Client: Which surface does this minibinder cover on its target, a CNH domain-containing protein from flowering plants (Mesangiospermae)?

Target sequence: MVHSAYDSFELLTDSPSKIESIESYGSKILLGCSDGSLRIYAPSQPPPLSQPDELRKEPYALERCVSGFAKKPLISMQVVESRELLLSLSESIALHRLPNFEAVAVITKAKGAHVFCWDEERGFLCFARQKRVCIFRHEGNSFL

Starting binder: MSKEELRRFMEEALELAEEVLASRGLELPKKDIIVAEREGGIFRIYIDSDKNVFEFEAEEEEEQ

Here is the predicted structure of the unmutated complex.
Amino acid sequence: MVHSAYDSFELLTDSPSKIESIESYGSKILLGCSDGSLRIYAPSQPPPLSQPDELRKEPYALERCVSGFAKKPLISMQVVESRELLLSLSESIALHRLPNFEAVAVITKAKGAHVFCWDEERGFLCFARQKRVCIFRHEGNSFL
Amino acid sequence: MSKEELRRFMEEALELAEEVLASRGLELPKKDIIVAEREGGIFRIYIDSDKNVFEFEAEEEEEQ
């Protein structure tokens, strides 16, 4: 059975840090790493002519590595395409505007959370910290 | 807990909050903060609707 985390080509062989989370954004793959970096892979260009089997293309190549994206491991991520946002969980939940990954906000109330989810249908952000679950509804770009 | 468990918890808490609010002629506010705590199978739900805090015991409902 084919496992999506390990495609036919070894995409992960180029990662110098342990991968904590994976998300997709359009045709791109986002890797959240244990060193807090965000690695962005995009579909590969045509293979180099020097390869013996030019019909055999590597599916993705590293497009960008954002070192210092977070100070702690990026343990979870979620792309919210309807709002062009990336939500990422490290020490807290951070919001970045897509496609350029520009920082928007940090949800300080989520500091110490270990899991989160976003409900696009209703616009709720939910996260858990210890035994407490917080559910926020916000119509704007702030989750104060 | 897992992300799937968190989503299920959120859905259960929202259904219970909506039910309780409806019984009082109210509905979920658009911008309120809902905090739910679970202790021994009991939800304690706080809804900050215009700084009103509703605290009630939540019944756990499991889908069949």
């Amino acid at each position: 059975m084919v496992h999506s985390a390990y495609d036919s080509f070894e995409l992960l062989t180029d990662s110098p840090s342990k991968i904590e989370s994976i998300e997709s954004y359009g045709s791109k793959i986002l890797l959240g790493c244990s060193d807090g970096s965000l690695r962005i892979y995009a579909p590969s260009q045509p293979p180099p002519l020097s390869q013996p089997d030019e019909l055999r293309k590597e599916p993705y190549a590293l497009e960008r590595c954002v070192s210092g994206f977070a100070k702690k491991p990026l343990i979870s991520m979620q792309v919210v395409e309807s709002r062009e946002l990336l939500l990422s969980l490290s020490e807290s939940i951070a919001l970045h505007r897509l496609p350029n990954f520009e920082a928007v906000a940090v949800i300080t109330k989520a500091k110490g959370a270990h899991v989160f989810c976003w409900d696009e249908e209703r616009g709720f952000l939910c996260f858990a910290r210890q035994k407490r679950v917080c559910i926020f509804r916000h119509e704007g770009n702030s989750f104060l | 807990m897992s992300k799937e468990e968190l989503r299920r918890f959120m859905e259960e808490a929202l259904e219970l909050a909506e039910e309780v609010l409806a019984s009082r002629g109210l509905e979920l506010p658009k911008k309120d903060i809902i905090v739910a705590e679970r202790e021994g199978g009991i939800f304690r739900i706080y809804i900050d609707s215009d700084k009103n805090v509703f605290e009630f015991e939540a019944e756990e409902e499991e889908e069949q």

Consultant: Mostly beta strands. The binder's first helix lies across target residues including V115, C117, F124 and C126, while its first strand pairs with the target's backbone at V133 and I135. The binder has 64 residues, so every higher number here belongs to the target. All structures and effects on binding are computed estimates, not measurements.

Client: In the binder's first strand, D32 only grazes R137. Does the D32F variant have less affinity than the starting design?

Consultant: No, it is predicted to have more, and becomes the current lead. The ring rests against F124, I135, F136 and R137, probably covering a hydrophobic patch that aspartate suits poorly.

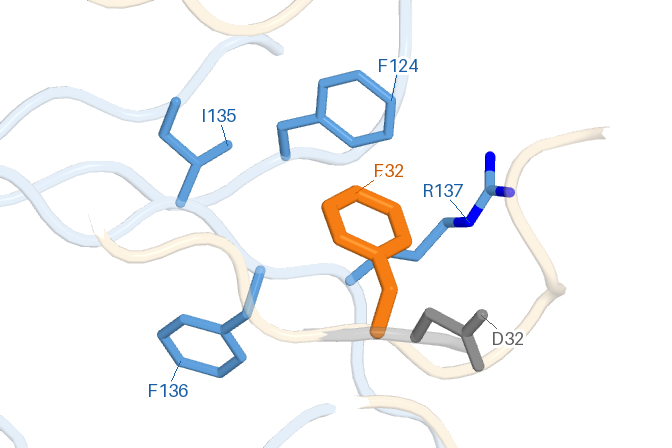
D32F beside F124, I135, F136 and R137, with the old side chain gray, the new one orange and target residues blue. Dashes in these pictures mark polar contacts in a single prediction; the text counts only contacts that most of the models share.

Client: Helix residue K3 skims the target around S76, and E11 pairs with R122 near the like-charged D119. Strand residue I33 touches K109 and F136, and I34 touches I135. How do K3R, E11K, I33M and I34T rate together?

Consultant: They hurt predicted binding and are dropped. R3 gains hydrogen bonds, and M33 and T34 keep the same neighbors, but K11 has no stable partner and F32 loses I135 and F136. Those losses may outweigh the gains.

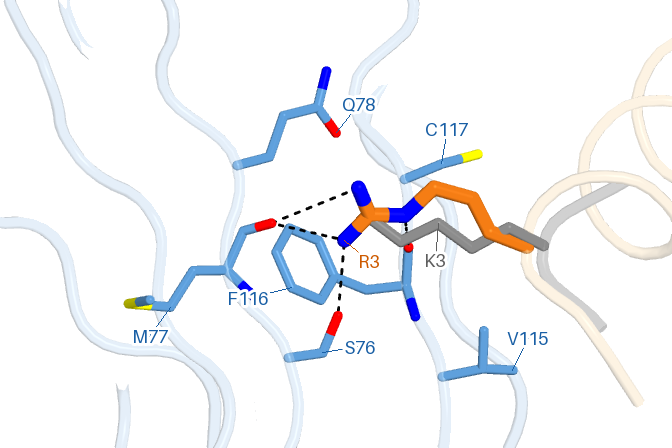
K3R with target residues S76, M77, F116 and C117.

Client: At the binder's tip, M1 leans on V115, while strand residue R38 brushes K131. With M1L and R38E, would it hold more firmly?

Consultant: No, far less firmly by prediction, so the lead stays. The variant cannot be placed reliably on the target, and the sparse original contacts don't explain why.

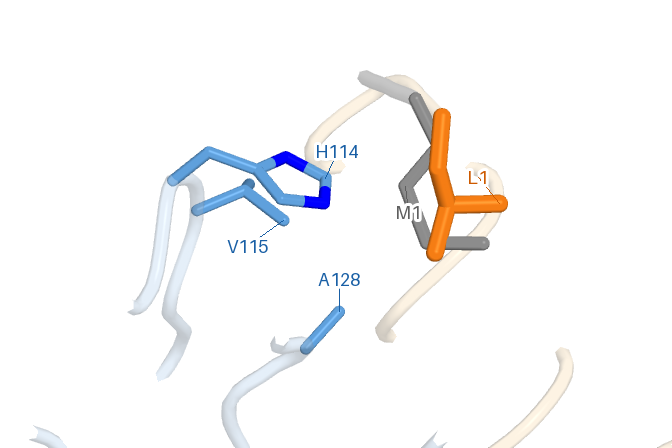
M1L near target residues H114, V115 and A128.

Client: Loop residue K31 grazes R137, F32 covers its patch, I34 meets I135, and E39 pairs with K131. Do K31E, F32Q, I34K and E39R leave less affinity?

Consultant: Yes, far less is predicted, and they are discarded. No dependable binding arrangement emerges. Making two hydrophobic contacts polar and reversing a paired charge could each contribute.

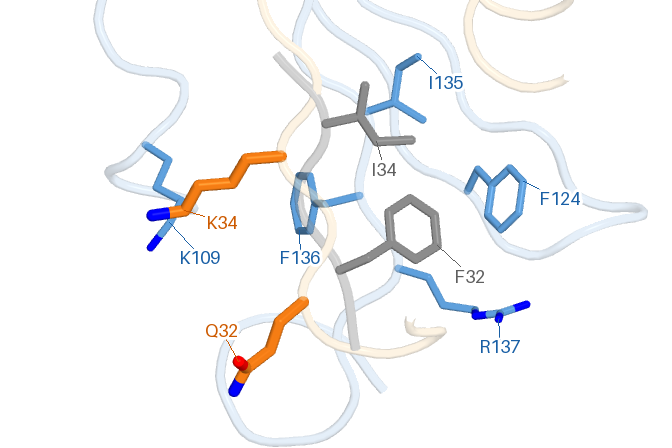
F32Q and I34K laid onto the earlier design's pose, near F124, I135, F136 and R137.

Client: The backbone of loop residue K30 hydrogen-bonds to R137, and I34 meets I135 through both backbone and side chain. Do K30R and I34M help, hurt or neither?

Consultant: They help predicted binding and join the lead. R30 forms a salt bridge with E139, M34 keeps both contacts, and E11 no longer engages D119 or R122. The new charge pair may be responsible, though neither replacement is tested alone.

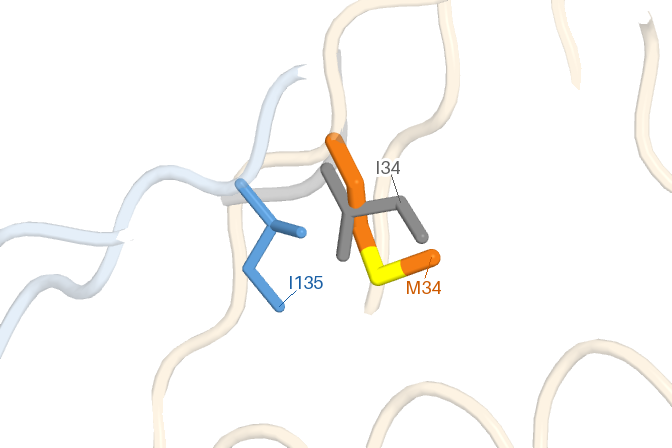
I34M against the target's I135.

Client: In the helix, L14 sits against F124 and I135. Would L14V give a firmer hold?

Consultant: Yes, the modelled hold is firmer, and V14 is kept. It touches the same two residues, while M10 now reaches F124 and F32 regains F136. A shorter side chain may let its neighbors settle closer.

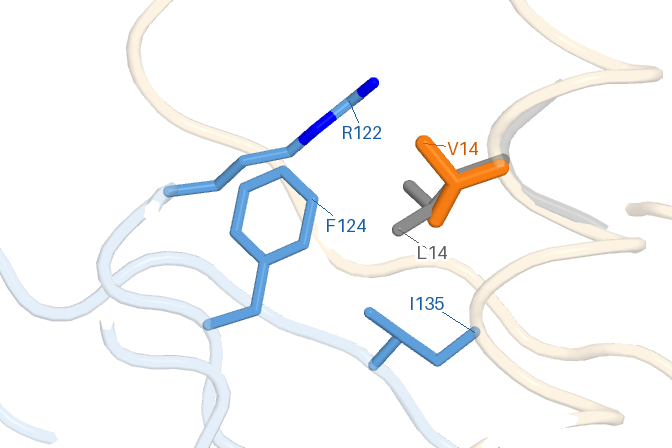
L14V with target residues R122, F124 and I135.

Client: K3 now contacts C117, loop residue E27 has no lasting partner, K31 brushes E139, and I33 lies against K109. Does combining K3L, E27P, K31N and I33E lower affinity?

Consultant: No, computed affinity rises, and all four carry forward. L3 covers V115 and C117, N31 hydrogen-bonds to the E139 backbone, and P27 stays off the target. E33 makes a salt bridge with K109, hydrogen-bonds to H138 and touches F136. F32 also gains a backbone bond to R137, although it lets go of F136. Better-matched chemistry at several sites is the likely cause, but the credit can't be divided.

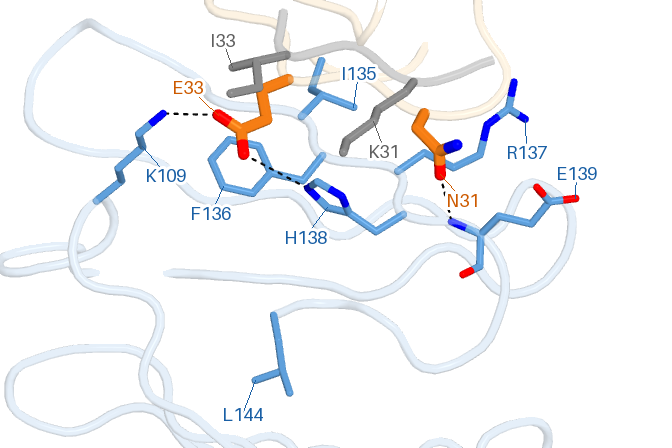
I33E and K31N among target residues K109, F136, H138 and E139.

Client: Helix residue R7 touches C117, and M10 nestles among D119, F124, C126 and I135. Loop residue L28 skims R122, F124 and R137, while F32 covers F124, I135 and R137. What is the verdict on R7A, M10N, L28D and F32L?

Consultant: They hurt predicted binding badly and are set aside. N10 hydrogen-bonds to D119 and D28 pairs with R137, but A7 loses C117, N10 loses F124, and both L32 and V14 lose I135. The added polar contacts apparently cannot replace that packing.

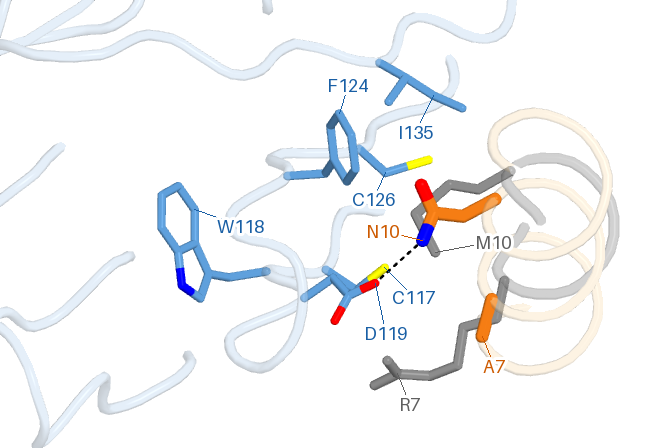
M10N and R7A near target residues C117, D119, F124 and C126.

Client: M10 has those four neighbors, and strand residue V35 rests on R132 and C134. Would M10W with V35R tighten the grip?

Consultant: No, the expected grip is much weaker, so neither is kept. Both keep their neighbors, but R35 puts positive charge beside R132, and E33 loses H138. Repulsion, crowding by tryptophan, or both could be at work.

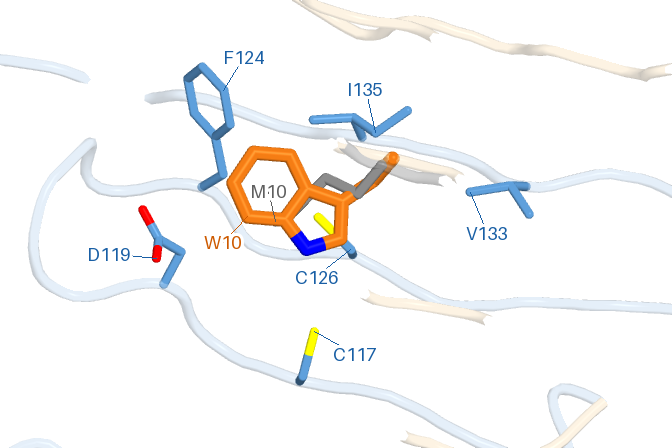
M10W among target residues D119, F124, C126 and I135.

Client: S2 grazes V115, and helix residue L6 contacts V115, F116, C117, C126, F127 and V133. E33 engages K109, F136 and H138, and V35 meets R132 and C134. Is affinity lower with S2W, L6Y, E33V and V35L?

Consultant: Yes, predicted affinity is far lower, and the lead stands. Y6 hydrogen-bonds to H114 but leaves F116, C117, C126 and F127, suggesting that the ring doesn't fit leucine's niche. The others may share the blame: W2 finds no stable contact, V33 gives up the salt bridge and H138, and L35 loses R132.

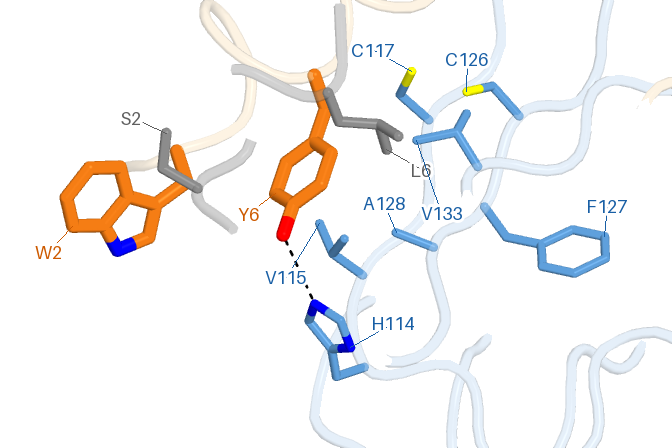
L6Y and S2W with target residues H114, V115, A128 and V133.

Client: Neither F43, in the second strand, nor E60, in the tail, consistently touches the target. How would you rate F43Y with E60A?

Consultant: The pair helps computed binding and enters the lead. Neither new residue engages the target, so the contacts don't explain the gain.

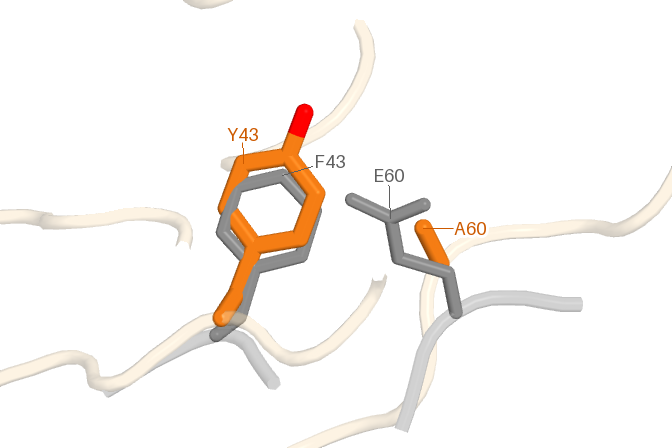
F43Y and E60A, with no target residue close enough to draw.

Client: F32 lies against F124, I135 and R137. Would the binder hold more firmly with F32I?

Consultant: No, less firmly in the prediction, so phenylalanine stays. I32 preserves the backbone bond to R137, but its side chain reaches only F124. Leucine shows the same retreat in the earlier combination, which suggests that spanning this patch takes the broad ring.

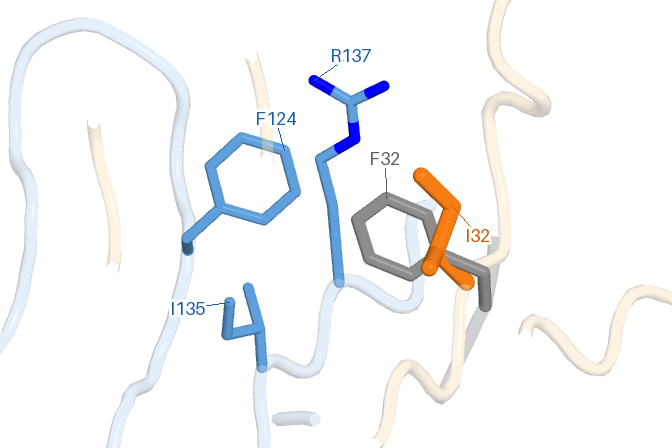
F32I beside target residues F124, I135 and R137.

Client: R30 bonds to R137 through its backbone and pairs with E139. Does the R30P variant retain less affinity than the current lead?

Consultant: No, predicted affinity is about the same, and R30 remains. Proline keeps the backbone bond without the salt bridge. That bridge therefore seems dispensable, which hints that M34 may matter in the earlier joint gain.

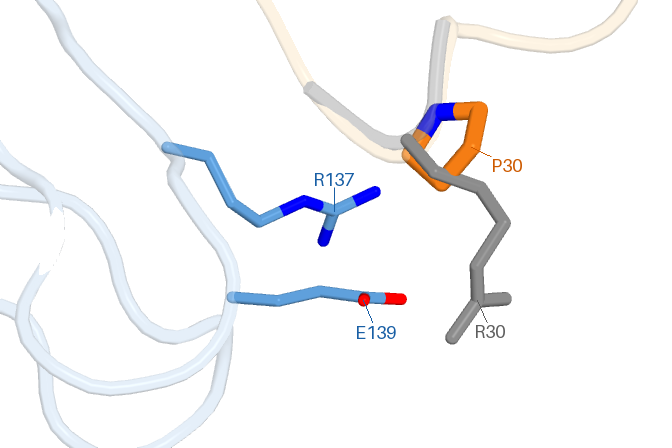
R30P near target residues R137 and E139.

Client: S2 hardly reaches V115, and strand residue A36 pairs with the V133 backbone. Are S2M and A36V helpful, harmful or neutral?

Consultant: Neutral for modelled binding, and not adopted. M2 remains marginal and V36 makes the same backbone bond, so the extra bulk seems to find nothing useful to touch.

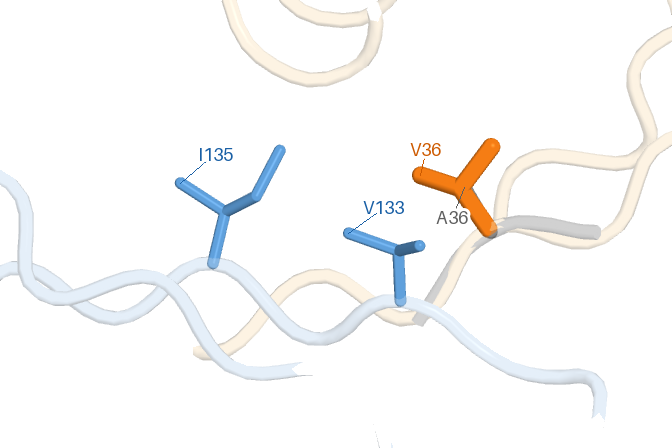
A36V alongside target residues V133 and I135.

Client: Further along the strand, E37 lies against R132 and forms a salt bridge with it. Would E37D strengthen the hold?

Consultant: No, it is expected to hold about as firmly, and the lead is unchanged. The shorter D37 only brushes K131 and R132, so this bridge probably contributes little.

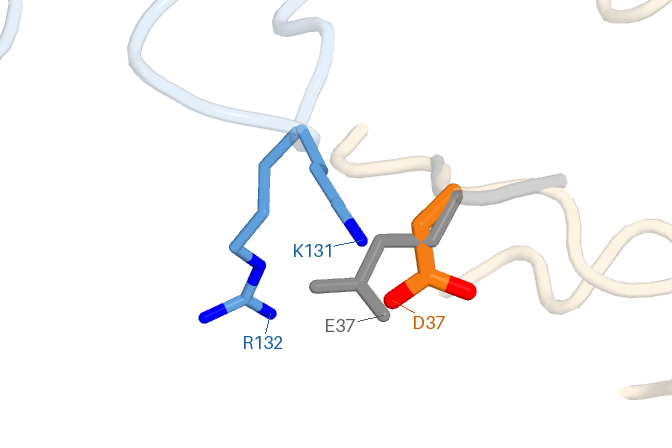
E37D with target residues K131 and R132.

Client: V14 touches F124 and I135. Does V14D cost affinity?

Consultant: No, computed affinity is roughly level, and valine is retained. D14 keeps F124 and trades I135 for a salt bridge with R122. The position seems to border both hydrophobic and charged surface, letting either small residue serve.

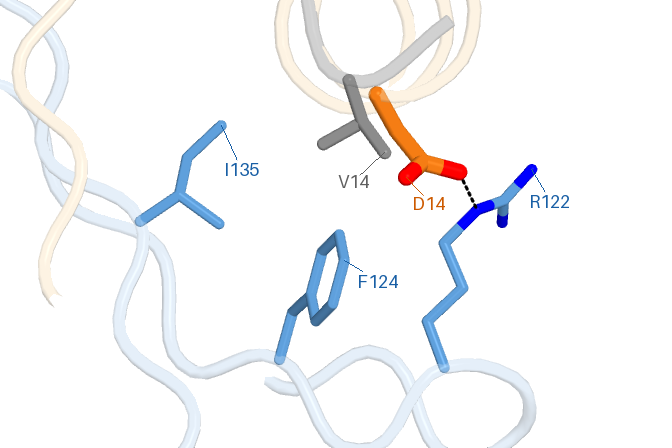
V14D near target residues R122, F124 and I135.

Client: L6 fills its niche, N31 bonds to E139, E33 engages K109, F136 and H138, and E37 pairs with R132. How do L6P, N31R, E33G and E37R rate?

Consultant: They hurt predicted binding severely and are rejected. P6 keeps only V115, R31 and G33 make glancing contacts, and R37 touches R132 without a salt bridge. Proline may also distort the helix, though its share can't be separated from the other losses.

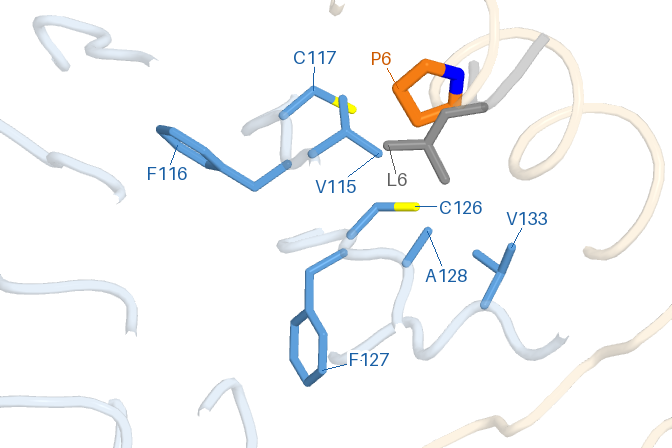
L6P among target residues V115, C117, C126, F127 and V133.

Client: Given that pairing of E37 with R132, would E37M alone hold more firmly?

Consultant: No, the predicted hold is much as before, so E37 stays. Methionine still lies along R132, again suggesting that the charge is optional.

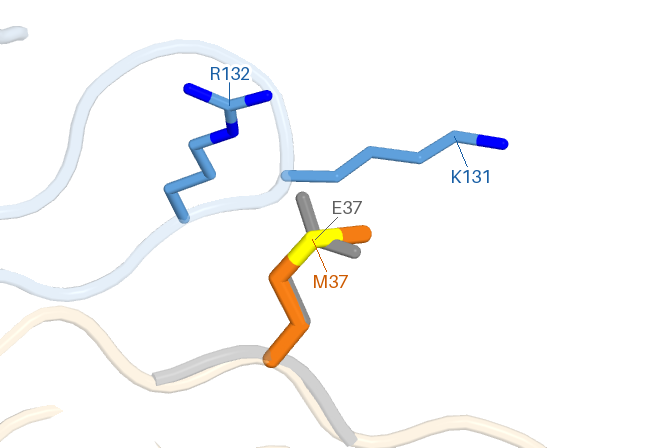
E37M beside target residues K131 and R132.

Client: Which design comes out best overall?

Consultant: The one carrying K3L, L14V, E27P, K30R, K31N, D32F, I33E, I34M, F43Y and E60A. It is predicted to bind far better than the start, with a confidently modelled interface.

Its sequence: MSLEELRRFMEEAVELAEEVLASRGLPLPRNFEMVAEREGGIYRIYIDSDKNVFEFEAEAEEEQ

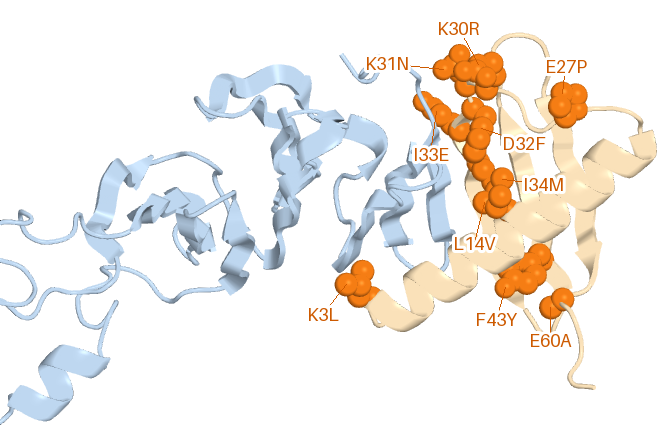
The final complex, with the target pale blue, the binder pale orange and side chains that differ from the start as orange spheres.

Client: What does this target want from a binder?

Consultant: The predictions favor a hydrophobic helix face beside a strand whose backbone pairs with the target's V133, I135 and R137. Single replacements give the clearest support to phenylalanine at binder position 32, spanning F124, I135 and R137, and to a small residue at 14, either valine or aspartate.

Evidence from combinations is less direct, but favors leucine at 3 and 6, methionine at 10 and 34, and valine at 35. It also favors asparagine at 31 for the E139 backbone, and glutamate at 33 to meet K109 and H138. The salt bridges from 30 and 37 appear optional.

The predictions argue against swapping the ring at 32 for a branched side chain. More tentatively, they disfavor bulky rings at 6 or 10, proline at 6, positive charge at 35 beside R132, and polar residues in place of the hydrophobic packing at 10, 32 and 34.